Researcher: What surface does the binder cover? The target is a bacterial CHP02436-containing protein, possibly one domain of it, and the binder is an antibody Fv.

Target: MSENLDYNEKYRLRTKRFAVAIILFYSKHCKQTEELRVIGKQLLRSGTSVAANFRAVTRGRSHAERFSKMCIVVEEIDETQFWLELIEEADMLDKSTFGDIKKETDELVKIFSASKANMKK

Starting design: VH: EVQLVESGGGLVQPGGSLRLSCAASGFDLQYYAIHWVRQAPGKGLEWVASIDPLLDSTSYADSVKGRFTISADTSKNTAYLQMNSLRAEDTAVYYCARTIEVLAPDSGNFRRTFGYWGQGTLVTVSS VL: DIQMTQSPSSLSASVGDRVTITCRASQSIDNDLAWYQQKPGKAPKLLIYSASTLQSGVPSRFSGSRSGTDFTLTISSLQPEDFATYYCQQYYSYPPTFGQGTKVEIK

Predicted starting complex, target first:
Amino acid sequence: MSENLDYNEKYRLRTKRFAVAIILFYSKHCKQTEELRVIGKQLLRSGTSVAANFRAVTRGRSHAERFSKMCIVVEEIDETQFWLELIEEADMLDKSTFGDIKKETDELVKIFSASKANMKK
Amino acid sequence: EVQLVESGGGLVQPGGSLRLSCAASGFDLQYYAIHWVRQAPGKGLEWVASIDPLLDSTSYADSVKGRFTISADTSKNTAYLQMNSLRAEDTAVYYCARTIEVLAPDSGNFRRTFGYWGQGTLVTVSS
Amino acid sequence: DIQMTQSPSSLSASVGDRVTITCRASQSIDNDLAWYQQKPGKAPKLLIYSASTLQSGVPSRFSGSRSGTDFTLTISSLQPEDFATYYCQQYYSYPPTFGQGTKVEIK
């Protein structure tokens, strides 16, 4: 199996699973109050966008195109982290509600930030 | 916070079997390649086997192919090495290791790094 | 299989000395080389990956460099805690392979 194919397949799967977790989190927890619905919709959009934009990275035809799309992935995962932090810091949900989604978000921020740095021309 | 704890080592006769466990904490096993690396007494390091649970991919050193099987139970956050038909030359400390957390989009090779290590478990194969 | 040849097999040096360990790959491995430190009775510890990138928490006195298929680990000012065996490892292809190790002893 080619090294680039393995990386692309692994992170397409990982980000898709993340997007599903975001969808489920929104569906189960983010409809209780007006502020949760508003913040939750932002979380939903940014979290699912991580996966969609990572797929675009894997389809880029040039290094410059792939780097540009990776920048978007980093922006979306950072924004997703921000929305989760707001929900937590404003005590909108009990801390146990986040499960693994907050830990995975933090991990993906590190991974994609490092990936972007390694792709610099 | 990343921790790996090996267990299951011991004394076994040639031709025997052992199953090693690598209990992971501080990360979700399904997203990271796990390796077994061994070190015979007074000798250097030798890679044994790898599993990437997300990709459902395994690989083995030629010296253990057909005798050893690596597996993972992501629900228990634990990887395993089933060692069959053991030989004296399999005597070693067995370490489990996880890849580093940094990946580049154009390089999958970091999966073959050993970023975090357990303490090791001794396997002695002797008559 | 890619063979990794380390030199020297062992060395003795004083605290404060500059220590250099080399590792040669039998073919091109790009920058896919890692350095590990192992103290007696302990698991190896990753020091450097990508030939020259320090792992988090590793002191800045450690550095790595590459010239073609020759790789170098340098300890700029040897400290007593640097007594250990050092291994290089290529991760360019399966099987990942290690050098035979370099034992560093403090005089």

Modeller: It covers a largely helical surface, from the target's charged Lys10, Arg14 and Glu107 to the greasier Tyr7, Tyr11 and Met70. All structures and binding outcomes here are computed, not measured. Numbering is sequential along each chain, and binder residues are labelled heavy-chain or light-chain.

Researcher: What about changing heavy-chain aspartate 52 to tyrosine? In CDR-H2, it forms a salt bridge with the target's Lys10.

Modeller: The modelled interface deteriorates sharply, leaving no reliable pose. Tyrosine probably cannot replace the charge pairing.

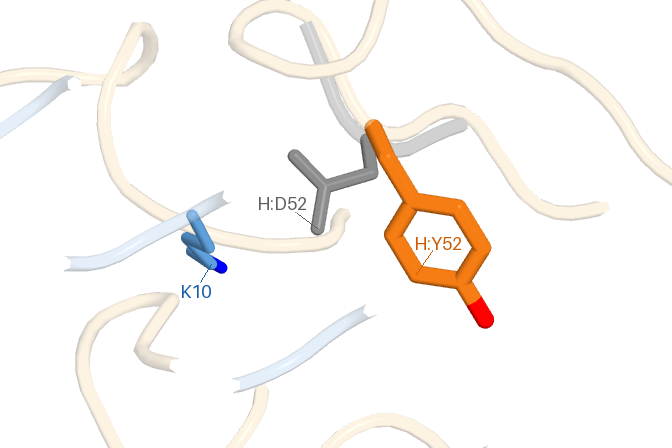
Heavy-chain aspartate 52 to tyrosine, overlaid on the earlier pose near Lys10, with the old side chain gray, the new orange and target residues blue. Throughout, dashed lines are the polar contacts of just the one model drawn; some don't hold up in repeat predictions, and the text doesn't count them.

Researcher: And heavy-chain leucine 55 to lysine with glutamate 101 to serine? The leucine rests against the target's Asp6, Glu9 and Lys10; the glutamate, in CDR-H3, sits near its like-charged Glu107.

Modeller: This variant is expected to be a much weaker binder. Its placement is uncertain, and neither change can be blamed alone.

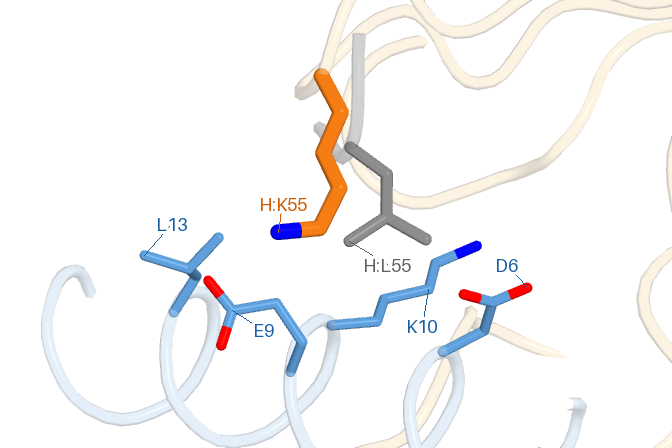
Heavy-chain leucine 55 to lysine, overlaid near target Asp6, Glu9 and Lys10.

Researcher: Heavy-chain tyrosine 32 to phenylalanine? This CDR-H1 residue touches and hydrogen-bonds to the target's Arg14 and Glu107.

Modeller: The modelled interface deteriorates, and no dependable pose emerges. Only the hydroxyl is removed, suggesting that its hydrogen bonds matter.

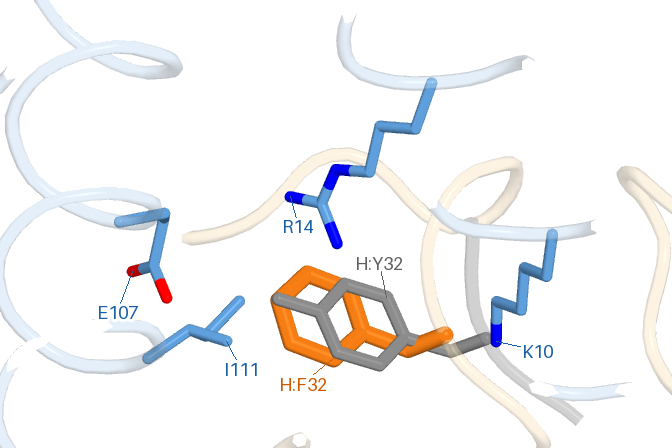
Heavy-chain tyrosine 32 to phenylalanine, with target Arg14 and Glu107.

Researcher: Heavy-chain Asp106 in CDR-H3 makes a salt bridge with the target's Arg66. What does aspartate 106 to arginine do?

Modeller: A far weaker binder is expected, with no settled position. The longer, positive side chain may repel Arg66.

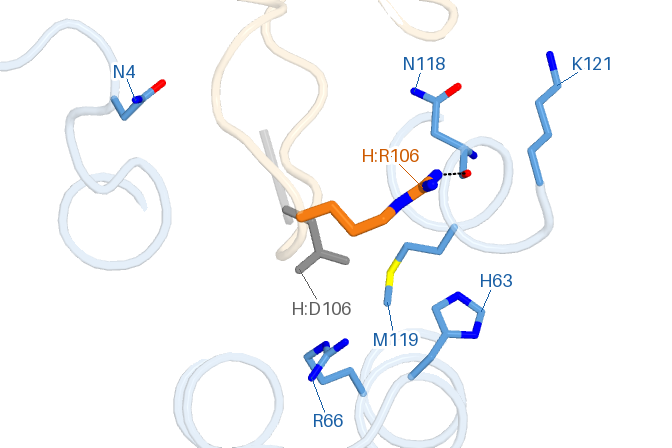
Heavy-chain aspartate 106 to arginine, with target His63 and Arg66.

Researcher: How about heavy-chain aspartate 52 to threonine, again at the bridge to the target's Lys10?

Modeller: The modelled interface deteriorates badly, and the pose is unresolved. Threonine is small and polar, so missing charge explains this better than bulk.

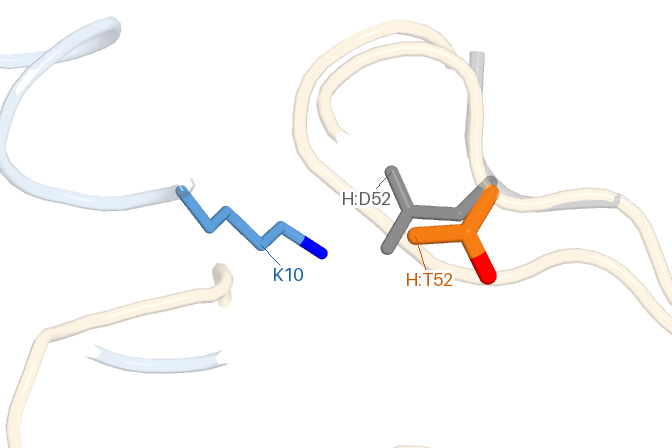
Heavy-chain aspartate 52 to threonine, overlaid near target Lys10.

Researcher: Heavy-chain glutamate 101 to arginine, reversing the charge near the target's Glu107?

Modeller: It is expected to be a weaker binder. There is no trustworthy pose, and the apparent repulsion in the starting design does not explain the result.

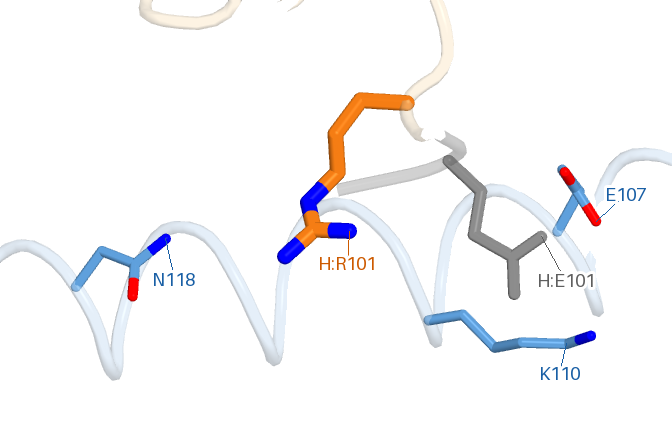
Heavy-chain glutamate 101 to arginine, overlaid near target Glu107 and Lys110.

Researcher: What if heavy-chain aspartate 52, the partner of the target's Lys10, changes to tryptophan?

Modeller: The modelled interface deteriorates severely, without a reliable placement. Neutral replacements, small or large, all fare poorly, which points to the salt bridge.

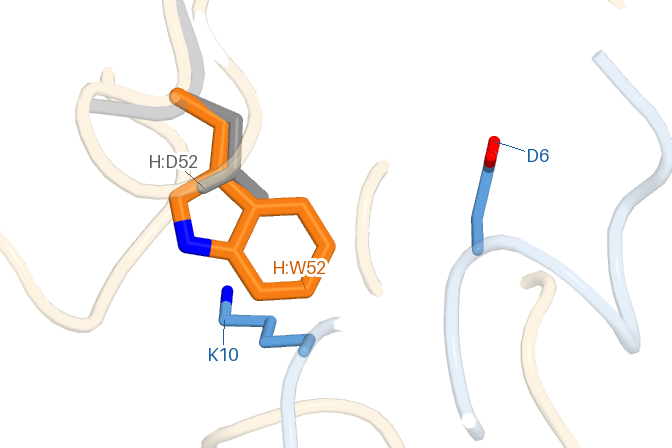
Heavy-chain aspartate 52 to tryptophan, overlaid near target Asp6 and Lys10.

Researcher: Consider heavy-chain leucine 55 to valine with alanine 104 to glycine. The leucine lies against the target's Asp6, Glu9 and Lys10; the CDR-H3 alanine grazes its Tyr7 and Ser115.

Modeller: The modelled interface improves, and this becomes the running best. The valine meets the target's Leu5 and Lys10, while the glycine brushes Asn118 and Met119. Heavy-chain Leu103 gains a backbone hydrogen bond to target Asn118, although heavy-chain Asp106 loses its salt bridge. Glycine may let the loop resettle, but neither change is isolated.

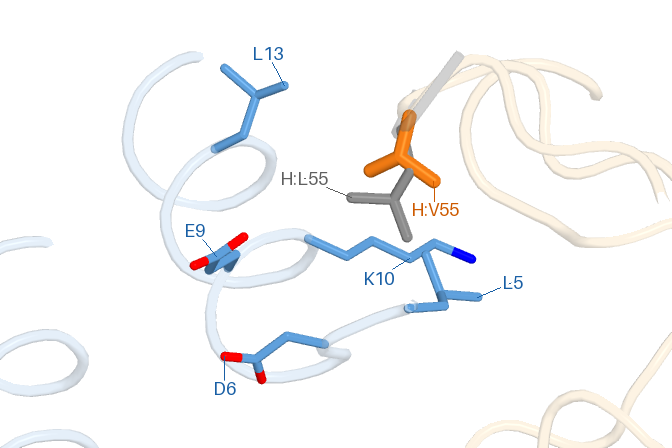
Heavy-chain leucine 55 to valine, with target Leu5, Asp6, Glu9 and Lys10.

Researcher: On that design, heavy-chain arginine 111 to tyrosine with light-chain tyrosine 94 to alanine? The CDR-H3 arginine contacts the target's Glu3 and Tyr7, and the CDR-L3 tyrosine contacts Glu3.

Modeller: The modelled interface is about unchanged, so the running best stays. The new tyrosine lies against the target's Leu5 and Tyr7, and the alanine skims Asn4. Heavy-chain Thr99 gains a hydrogen bond to target Tyr7, but those from heavy-chain Gln30 and Leu103 to target Arg17 and Asn118 disappear. Gains and losses may cancel.

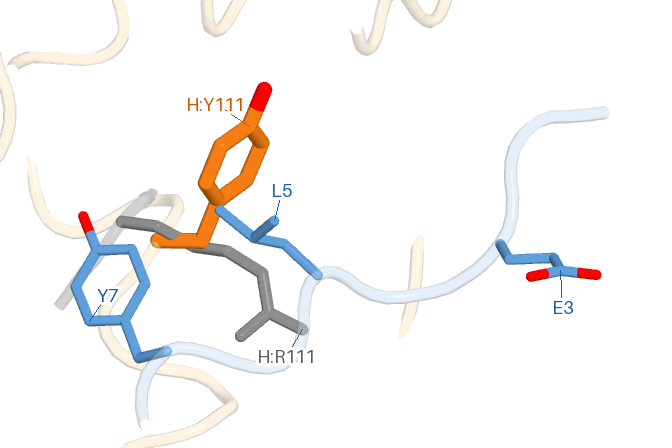
Heavy-chain arginine 111 to tyrosine, with target Glu3, Leu5 and Tyr7.

Researcher: Heavy-chain glutamate 101 to tryptophan? The glutamate now hydrogen-bonds to the target's Tyr11 and touches Ile111.

Modeller: Expect a much weaker binder, with its pose in doubt. Tryptophan probably forfeits that hydrogen bond and may crowd the site.

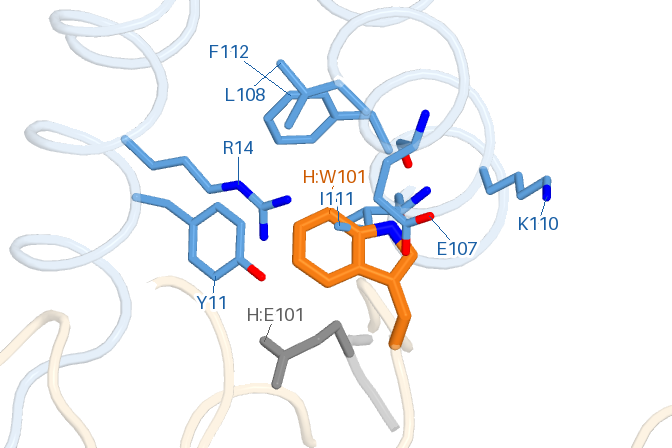
Heavy-chain glutamate 101 to tryptophan, overlaid near target Tyr11 and Ile111.

Researcher: Heavy-chain leucine 103 to asparagine? It nestles among the target's Tyr7, Tyr11, Phe54, Phe112 and Ser115, with backbone hydrogen bonds to Ser115 and Asn118.

Modeller: The modelled interface deteriorates greatly, and no clear pose remains. Asparagine is similar in size, but its polar amide likely suits these aromatic surroundings poorly.

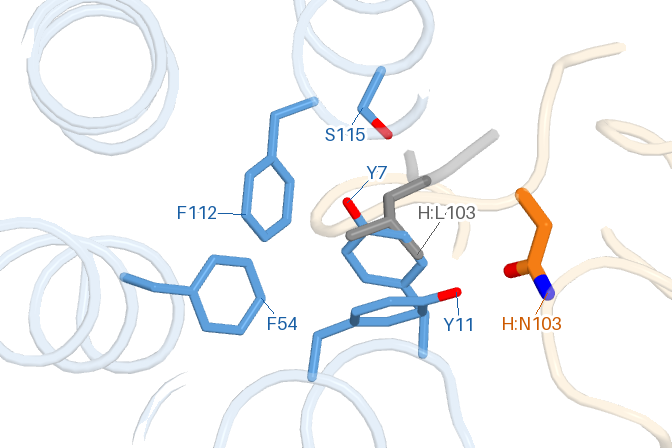
Heavy-chain leucine 103 to asparagine, with target Tyr7, Tyr11, Phe54 and Phe112.

Researcher: What of heavy-chain arginine 112 to leucine? This CDR-H3 arginine now only grazes the target's Glu3.

Modeller: It is expected to be a stronger binder and becomes the running best. The leucine makes no consistent target contact, heavy-chain Tyr32 stops packing against target Glu107, and heavy-chain Asp28 nears the like-charged target Asp100. These contacts do not explain the gain.

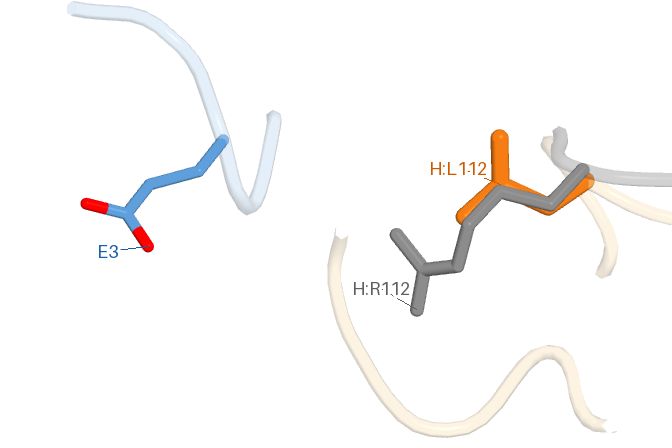
Heavy-chain arginine 112 to leucine, with target Glu3.

Researcher: And heavy-chain glutamate 101 to arginine in this setting? The glutamate now pairs with the target's Lys10 and hydrogen-bonds to Tyr11.

Modeller: Here the modelled interface deteriorates steeply, with no credible pose. Arginine would presumably trade attraction to Lys10 for repulsion.

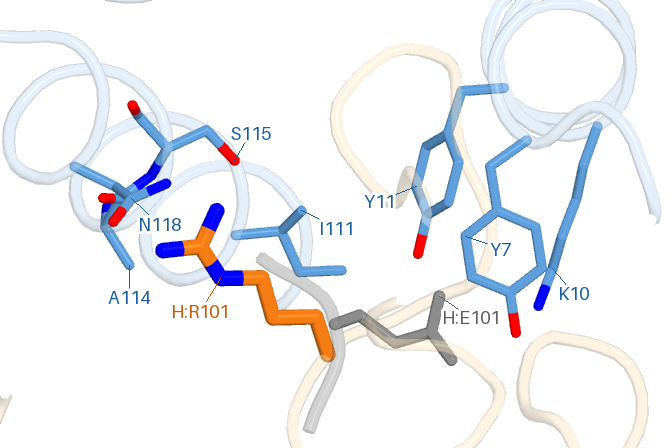
Heavy-chain glutamate 101 to arginine, overlaid near target Lys10 and Tyr11.

Researcher: Light-chain tyrosine 94 to lysine? The ring rests on the target's Glu3 and Asn4.

Modeller: The modelled interface holds roughly level, and the change is not kept. The lysine only brushes Glu3, while light-chain Thr53 gains a hydrogen bond to target Lys121. The ring seems dispensable.

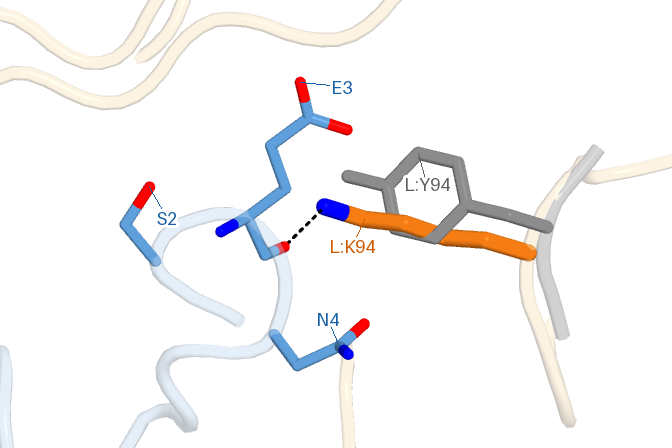
Light-chain tyrosine 94 to lysine, with target Glu3 and Asn4.

Researcher: Heavy-chain glutamate 101 to leucine, where the glutamate engages the target's Lys10 and Tyr11?

Modeller: A much weaker binder is expected, with no firm placement. Leucine is close in size, so the carboxylate is probably what every replacement here lacks.

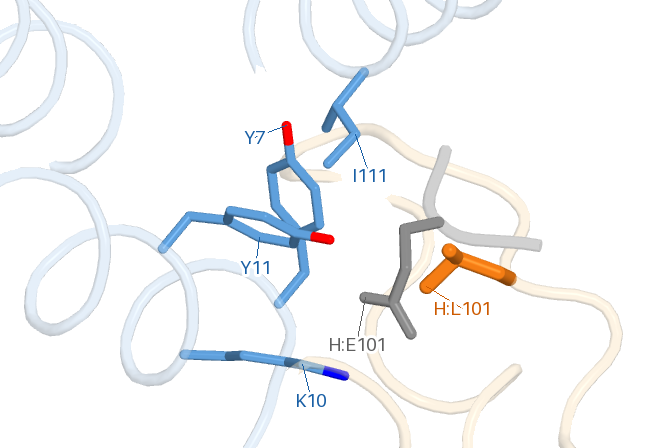
Heavy-chain glutamate 101 to leucine, overlaid near target Tyr7, Lys10 and Tyr11.

Researcher: Heavy-chain threonine 99 to leucine? This CDR-H3 residue has no lasting target contact.

Modeller: The modelled interface improves, making this the running best. The leucine only skims the target's Tyr7, but the pose shifts. Heavy-chain Tyr32, Val102 and Phe110 gain packing against target Glu107, Ile111 and Asn8, respectively, while heavy-chain Leu54 and Val102 leave target Leu13 and Asn118. The benefit is probably indirect, through the seating of the loop.

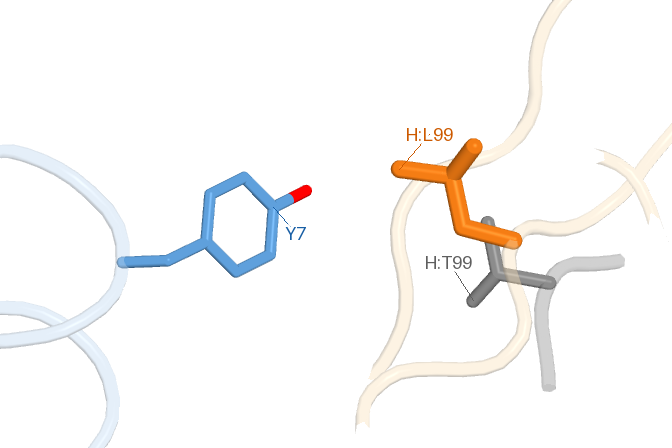
Heavy-chain threonine 99 to leucine, with target Tyr7.

Researcher: Which design is best overall?

Modeller: That one, carrying heavy-chain leucine 55 to valine, threonine 99 to leucine, alanine 104 to glycine and arginine 112 to leucine. It is expected to be a far stronger binder than the starting design, and its interface is predicted with confidence.

Final design: VH: EVQLVESGGGLVQPGGSLRLSCAASGFDLQYYAIHWVRQAPGKGLEWVASIDPLVDSTSYADSVKGRFTISADTSKNTAYLQMNSLRAEDTAVYYCARLIEVLGPDSGNFRLTFGYWGQGTLVTVSS VL: DIQMTQSPSSLSASVGDRVTITCRASQSIDNDLAWYQQKPGKAPKLLIYSASTLQSGVPSRFSGSRSGTDFTLTISSLQPEDFATYYCQQYYSYPPTFGQGTKVEIK

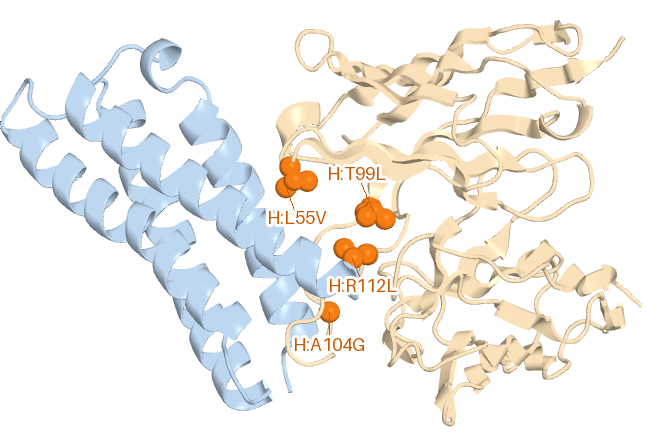
The whole final complex, with the target pale blue, the binder pale orange and changed side chains as orange spheres.

Researcher: So what does this target want from a binder?

Modeller: The predictions favor carboxylates at heavy-chain 52 and 101, both pairing with the target's Lys10, the latter also hydrogen-bonding to Tyr7 and Tyr11. They favor tyrosine at heavy-chain 32 for target Arg14 and Glu107. Heavy-chain 103 suits a hydrophobic side chain, which ends up against target Met70 and Met119, with its backbone bonded to Ser115 and Asn118. Heavy-chain Phe110 also packs among the target's aromatics, though no variant tests it.

Leucine is favored at heavy-chain 99 and 112, the latter ultimately touching target Glu3 and Tyr7. Valine and glycine at heavy-chain 55 and 104 are supported only as a pair, and light-chain 94 appears tolerant. On the heavy chain, the predictions argue against removing either carboxylate facing Lys10, dropping the hydroxyl at 32, making 103 polar or placing arginine at 106.